Client: My target is a DUF4258 domain-containing protein from Nitrososphaerota, possibly one domain of it: MPVRKIRIILTNHCKARAVERYVTTQDISKIISNPVQTIYDEERQNYKSFGKAEKPPYPEQPYLVAIHNKINTSVRVITVMWTDKGGLKIIGFNKI

The starting design is a nanobody: QVQLVESGGGLVQAGGSLRLSCTASGRTSSIESMAWFRQAPGKEREFLATVNWKSGNAYYMDSVKGRFTISRDKGKNTVYLQMDSLKPEDTAVYYCTALAYDDDYYFYWGQGTQVTVSS

Predicted structure:
Amino acid sequence: MPVRKIRIILTNHCKARAVERYVTTQDISKIISNPVQTIYDEERQNYKSFGKAEKPPYPEQPYLVAIHNKINTSVRVITVMWTDKGGLKIIGFNKI
Amino acid sequence: QVQLVESGGGLVQAGGSLRLSCTASGRTSSIESMAWFRQAPGKEREFLATVNWKSGNAYYMDSVKGRFTISRDKGKNTVYLQMDSLKPEDTAVYYCTALAYDDDYYFYWGQGTQVTVSS
């Protein structure tokens, strides 16, 4: 796969949630650049991506989920949250 | 903004059955999925099963597949866990959770209900 530079834009909502949830811009960048899985939410017309953090602030919830628009040369990230494997399945991921 | 109340726990002999209920109130139109977890003393919380609220499609962990059935009644804002062929190792506090989406994703949790399976 070619390595592409993706411009990551955080909404004001996402910035607030990242501060509240101890999510760094590096955490978000890793998930957007190399997600374990990306799924489409047809109802909300957005995407959900997840990856595993190396140093999660909550060890019992090592997975970061990002909600974002379609990834091309840029991506707008709407919100982020930490979760565990159960939460990933509840959200709809299946490549855990 | 979503409150969950579990019921139906109790004492049952091995091989027996119980049905747990969890009723949601508040902004229930935002619910996307509901799920059951359990936690035995000294153990980590364990995910068991989830049901998609709109479709009714269910997913089960191998440890309960074939013995437990998750279902929902949208009209009553209630999710159920039918537990059959119960074993002593099923003894735990059972927790209901709801995944809701409004302006963000939120997980809501009930207070839990005790299930004790005697040998």

How does it sit?

Consultant: All structures and outcomes here are computed, not measured. Numbering runs sequentially along each chain, not by an antibody scheme.

The binder's Ala35, Phe37, Phe47, Thr50, Leu99 and Phe107 surround Ile90 on a target helix. In CDR3, Tyr105 lies against target Ile67 and Met81, and Asp104 forms salt bridges with target Arg17 and Arg21. In CDR1, Glu32 pairs with target Arg44 and sits near target Asp41.

Client: Rate Phe107Arg in the binder: helps, hurts, or neutral?

Consultant: It is predicted to hurt badly. This CDR3 ring nestles among target Met81, Gly87, Ile90 and Ile91, whereas the arginine design has no reliable placement. That greasy patch probably cannot accommodate a charge. The starting design remains the incumbent.

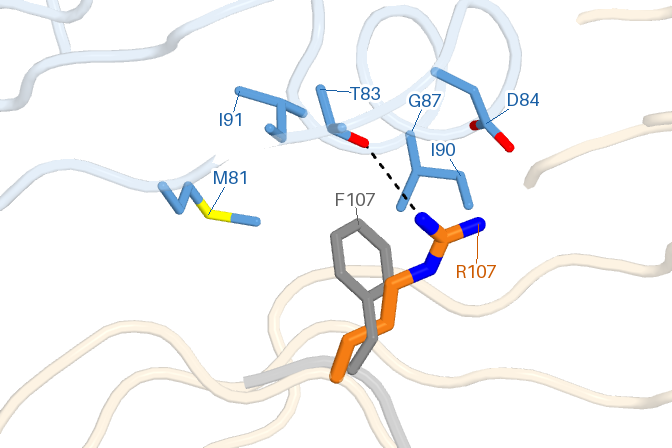
Phe107Arg near target Met81, Ile90 and Ile91, with the old side chain gray, the new one orange and target residues blue. The close-ups each come from a single predicted structure, whose polar contacts are dashed; the text goes by what most predictions agree on, which may be fewer bonds.

Client: If the incumbent acquires Asn52Arg and Asn57Ser, which direction does binding move?

Consultant: Upward, the predictions say. Neither CDR2 asparagine has a steady contact, nor does Ser57. Arg52 hydrogen-bonds to the backbone of target Ile90, though it approaches the target's positive Lys48. Its reach may help, but the substitutions are not separated. Both carry forward.

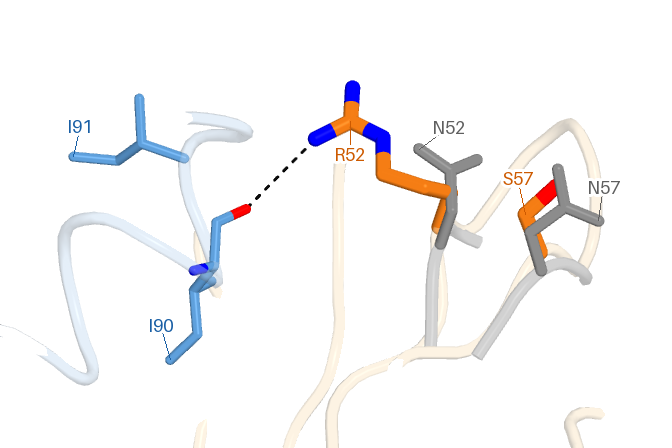
Asn52Arg and Asn57Ser, with target Ile90 and Ile91.

Client: I need a binder at least as good as the incumbent. Does Tyr59Gln clear that bar?

Consultant: Yes, it is predicted to match it. The CDR2 tyrosine rests against target Lys89 and hydrogen-bonds to it, while glutamine only grazes that area. Those contacts seem dispensable. With no gain, the incumbent stays.

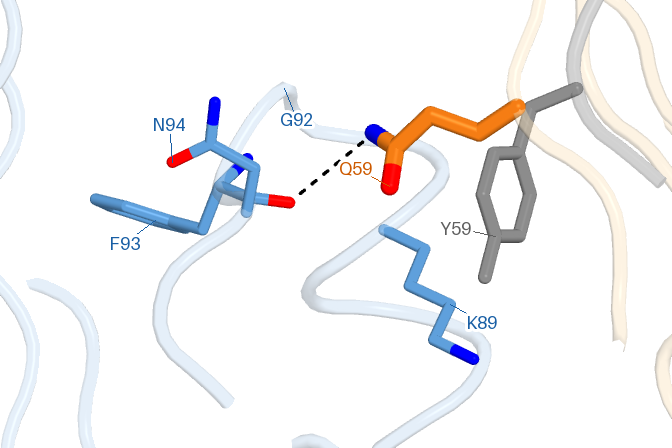
Tyr59Gln beside target Lys89, Gly92, Phe93 and Asn94.

Client: Does Tyr59Gln with Asp104Trp show enhanced affinity over the incumbent?

Consultant: No, predicted affinity is diminished, so neither is kept. Asp104 hydrogen-bonds to target His13 and Thr79 and pairs with target Arg21. Tryptophan lies against target Arg17, Thr79 and Val80 without those bonds, and Gln59 makes no steady contact. Since Tyr59Gln alone is neutral, losing the aspartate is the likelier cause.

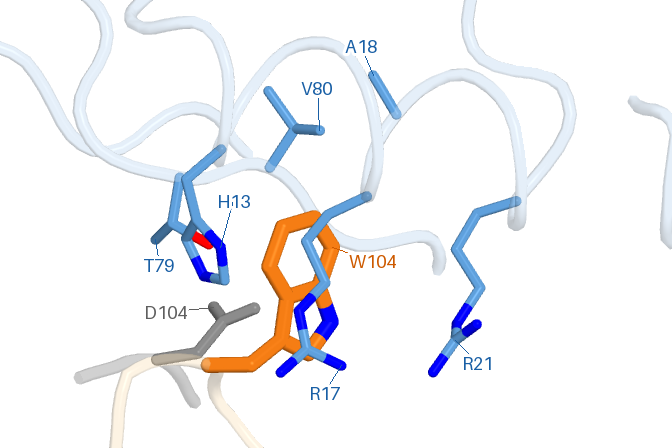
Asp104Trp among target His13, Arg17, Arg21 and Thr79.

Client: Could you tell me whether Ala35Met improves affinity?

Consultant: No, modelled affinity drops sharply. This CDR1 alanine touches target Ile90, and with methionine no convincing complex emerges. There is probably no room for the longer side chain, so alanine stays.

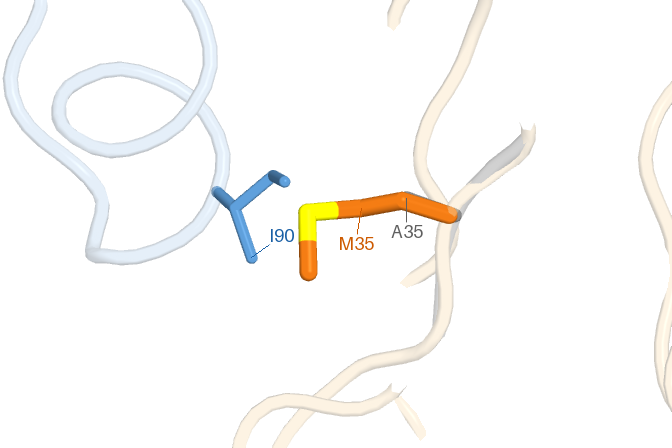
Ala35Met laid onto the earlier design's pose, beside target Ile90.

Client: What would you anticipate from Arg52Glu?

Consultant: A steep predicted decline, with no dependable binding arrangement. Glutamate reverses the charge and cannot donate arginine's hydrogen bond to the backbone of target Ile90. Any attraction to target Lys48 apparently fails to compensate. Arg52 stays.

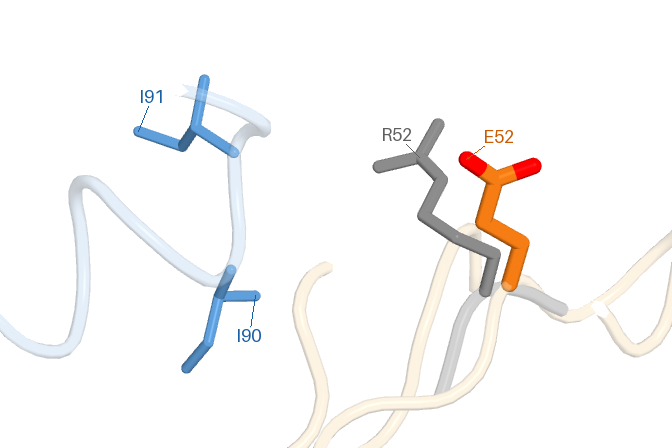
Arg52Glu near target Ile90 and Ile91.

Client: How do you rate Glu32Asp, Asp103Gln and Phe107His together?

Consultant: They are predicted to hurt severely and are dropped. In the incumbent, Glu32 pairs with target Arg44 and Lys48, Asp103 bonds through its backbone to target His13, and Phe107 covers the hydrophobic patch. This design cannot be placed reliably. Polar histidine may suit that patch poorly, but no single substitution can be blamed.

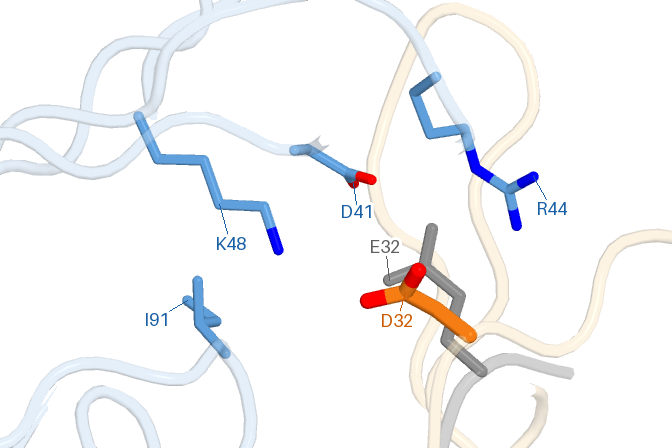
Glu32Asp near target Asp41, Arg44 and Lys48.

Client: Suppose the incumbent acquires Glu32Tyr. Which way does binding move?

Consultant: Upward, by the predictions. Glutamate has its salt bridges, but also sits near the target's negative Asp41 and Glu43. Tyrosine lies against both acids and hydrogen-bonds to target Asp41 and Lys48. Meanwhile, binder Arg52 trades its backbone bond for a salt bridge with target Glu43. A neutral, polar ring plausibly suits this patch of mixed charges. This becomes the incumbent.

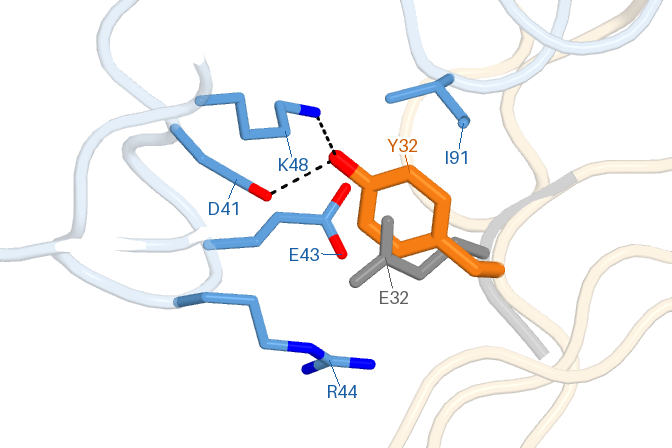
Glu32Tyr among target Asp41, Glu43, Arg44 and Lys48.

Client: Is the Thr50Leu design at least as good as the incumbent?

Consultant: No, it is predicted to fall far short. Thr50 in CDR2 fits against target Ile90, which leucine only brushes. Binder Phe47 also loses contact with target Gly86 and Ile90, and binder Arg52 loses its salt bridge. The extra bulk may push the surfaces apart. Threonine stays.

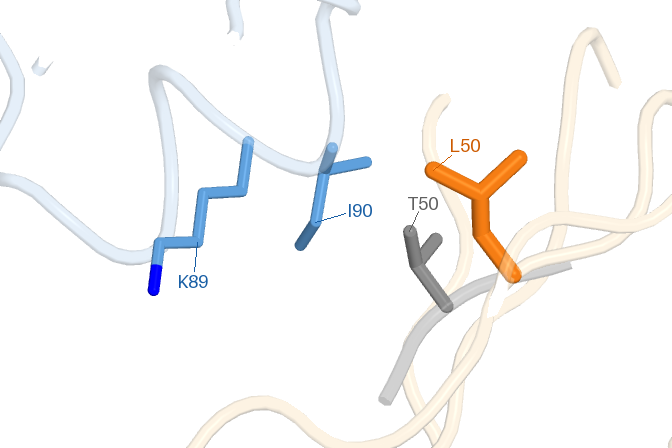
Thr50Leu beside target Lys89 and Ile90.

Client: Does Tyr105Trp enhance affinity?

Consultant: Yes, computed affinity is enhanced. The CDR3 tyrosine's hydrogen bond to target Asp41 goes, but tryptophan keeps the contacts with target Ile67 and Met81 and adds target Arg44. The broader ring probably covers this surface better, and it carries forward.

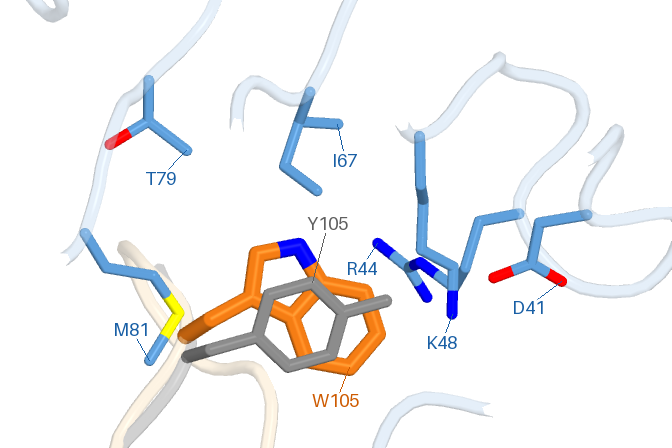
Tyr105Trp among target Asp41, Arg44, Ile67 and Met81.

Client: Do Tyr32Ser, Ala35Pro and Tyr101Val together improve affinity?

Consultant: No, predicted affinity drops greatly, and no credible complex appears. The design removes Tyr32's ring from target Asp41 and Glu43, and Tyr101's ring, in CDR3, from target Arg44. Proline could also distort the binder beside target Ile90. Any of these might be responsible, and none is kept.

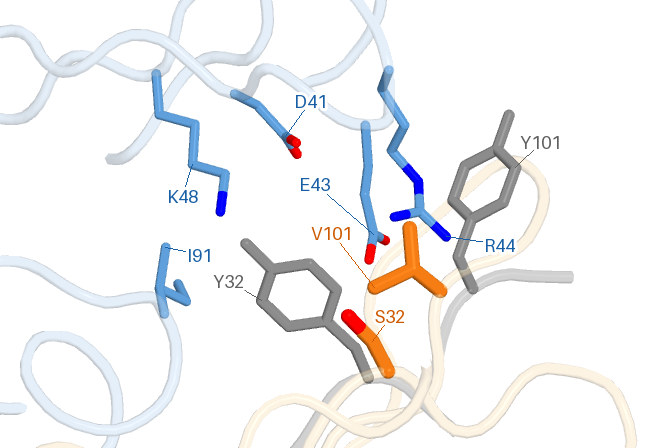
Tyr32Ser and Tyr101Val near target Asp41, Glu43 and Arg44.

Client: What outcome would you anticipate for Ser33Trp?

Consultant: A large decline in predicted binding. This CDR1 serine hydrogen-bonds to the backbone of target Ile90, while the tryptophan design finds no settled position. The site is probably too tight for the ring. The incumbent stands.

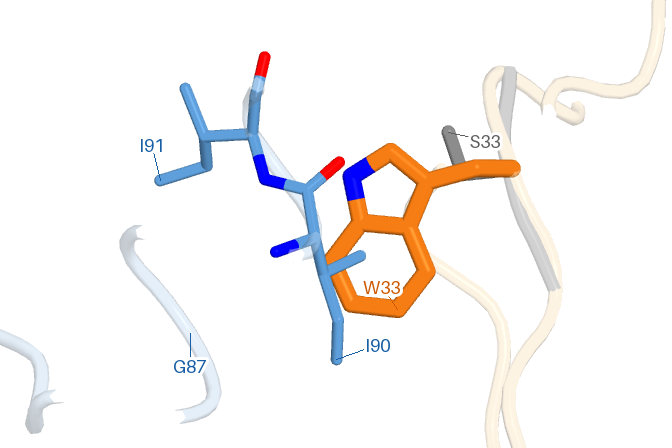
Ser33Trp laid onto the earlier design's pose, near target Gly87, Ile90 and Ile91.

Client: Rate Ser33Ala, Ala58Thr and Tyr59Val: helpful, harmful, or neutral?

Consultant: Helpful, in the predictions, so all three carry forward. Ala33 gives up serine's hydrogen bond and only skims target Ile90. In CDR2, Val59 loses tyrosine's contact with target Lys89, and position 58 has no steady contact before or after. The contacts do not explain this gain.

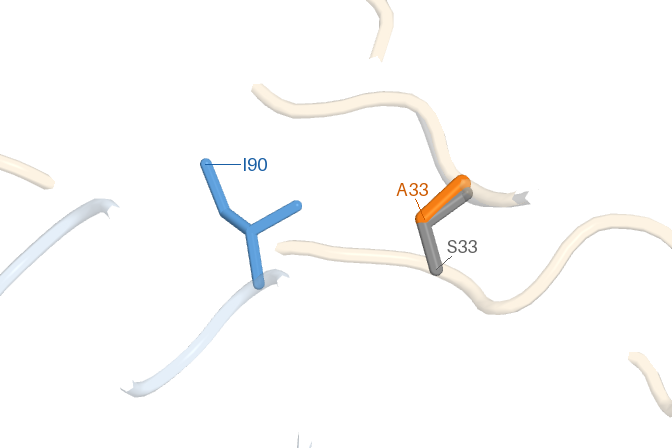
Ser33Ala beside target Ile90.

Client: With Tyr32Gln, Arg52Leu and Leu99Ser, where does binding go?

Consultant: Far downward, as modelled, so the incumbent stays. Binder Tyr32 and Arg52 both engage target Asp41 and Glu43, and Leu99 in CDR3 presses against target Ile90 and Ile91. The new design has no trustworthy placement, perhaps because it gives up charge pairing and hydrophobic contact together.

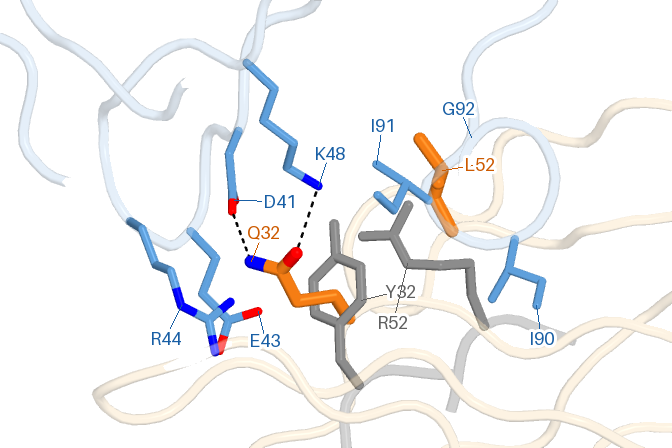
Tyr32Gln and Arg52Leu near target Asp41, Glu43, Lys48 and Ile90.

Client: Does Ala33Trp clear the incumbent's bar?

Consultant: No, predicted binding falls far short. Alanine lightly touches target Ile90, and tryptophan again leaves the complex undefined. With serine and alanine both tolerated, size is the likely limit. Ala33 stays.

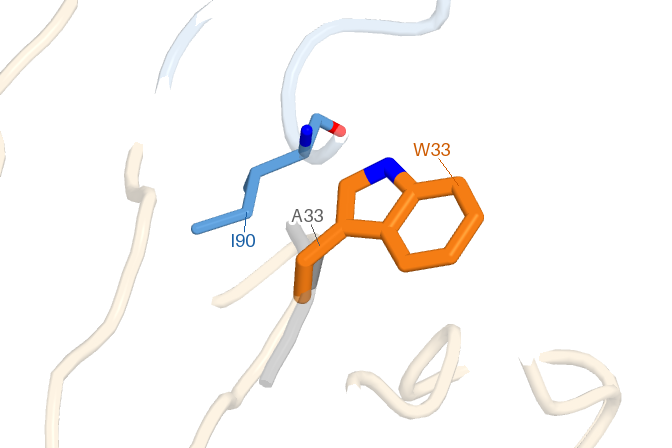
Ala33Trp beside target Ile90.

Client: Does a design with Tyr32Pro, Ala33Asp and Asp104Glu show enhanced affinity?

Consultant: No, expected affinity is greatly diminished, with no clear binding mode. Proline lacks the hydroxyl that Tyr32 offers target Asp41 and Lys48, Asp33 would put a charge near target Ile90, and Glu104 lengthens the acid that pairs with target Arg21. Their separate effects are unknown, and none is kept.

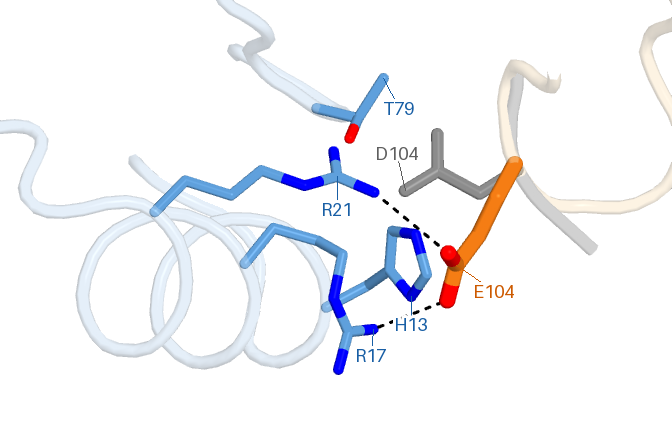
Asp104Glu among target His13, Arg17, Arg21 and Thr79.

Client: Can you tell me whether Asp104Lys improves affinity?

Consultant: No, computed affinity drops. Lysine still touches target Arg17 and finds a salt bridge with target Glu20, while binder Trp105 gains contacts with target Arg21 and Thr79. These apparently do not replace aspartate's bonds to the same arginine and threonine. Asp104 stays.

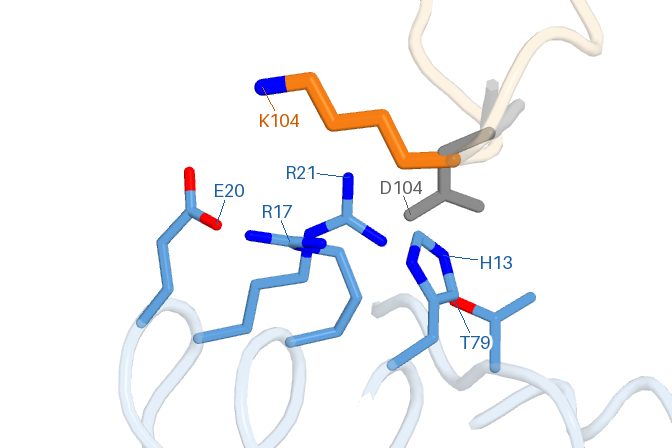
Asp104Lys among target Arg17, Glu20, Arg21 and Thr79.

Client: What would you anticipate from Thr50Lys, Arg52Tyr and Asp103Thr?

Consultant: A large predicted decline, so none is kept. Lys50 retains contact with target Ile90 and adds hydrogen bonds to the target backbone there and at Lys89. Thr103 preserves the backbone bond to target His13. However, Tyr52 loses arginine's salt bridges with target Asp41 and Glu43, and binder Tyr32 also lets go of both. Leaving that acidic pair may be the cost, though no substitution is isolated.

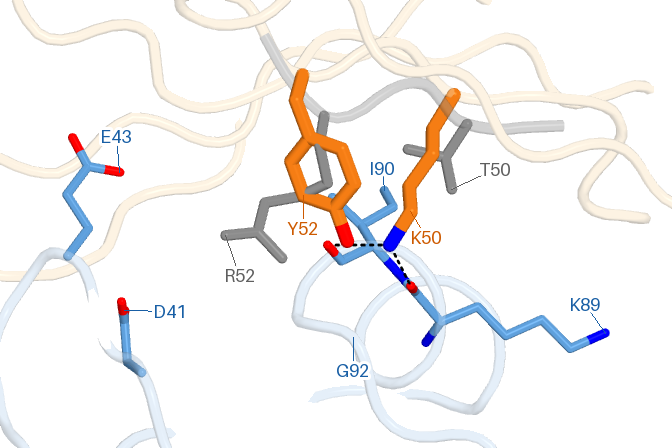
Thr50Lys and Arg52Tyr near target Asp41, Glu43, Lys89 and Ile90.

Client: Which design is best overall?

Consultant: The one carrying Glu32Tyr, Ser33Ala, Asn52Arg, Asn57Ser, Ala58Thr, Tyr59Val and Tyr105Trp. It is predicted to bind far better than the start, with a confidently modelled interface: QVQLVESGGGLVQAGGSLRLSCTASGRTSSIYAMAWFRQAPGKEREFLATVRWKSGSTVYMDSVKGRFTISRDKGKNTVYLQMDSLKPEDTAVYYCTALAYDDDWYFYWGQGTQVTVSS

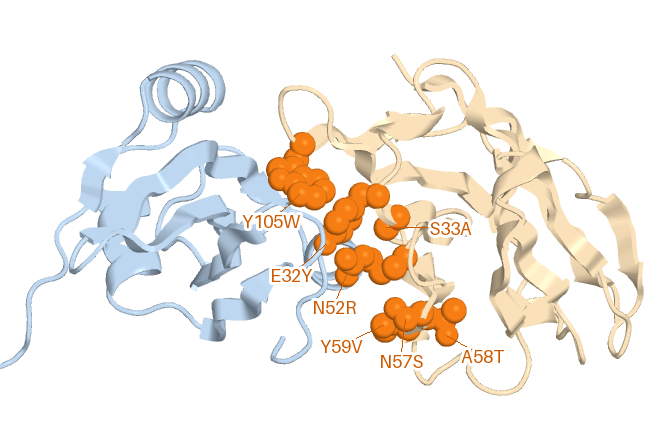
The final complex, with the target pale blue, the binder pale orange and side chains that differ from the start as orange spheres.

Client: What does this target want from a binder?

Consultant: The predictions favor a snug, largely hydrophobic cradle around target Ile90, built from binder Ala35, Thr50, Leu99 and Phe107 with framework Phe37 and Phe47. For target Asp41 and Glu43, they favor a neutral, hydrogen-bonding ring at binder position 32 and arginine at 52. In CDR3, they favor aspartate at 104, facing target Arg21 and Thr79, and a broad aromatic at 105 over target Ile67 and Met81. Binder position 59 appears more forgiving.

They argue against extra bulk at binder positions 33, 35 and 50, a positive charge at 107, and charge reversal at 52 or 104.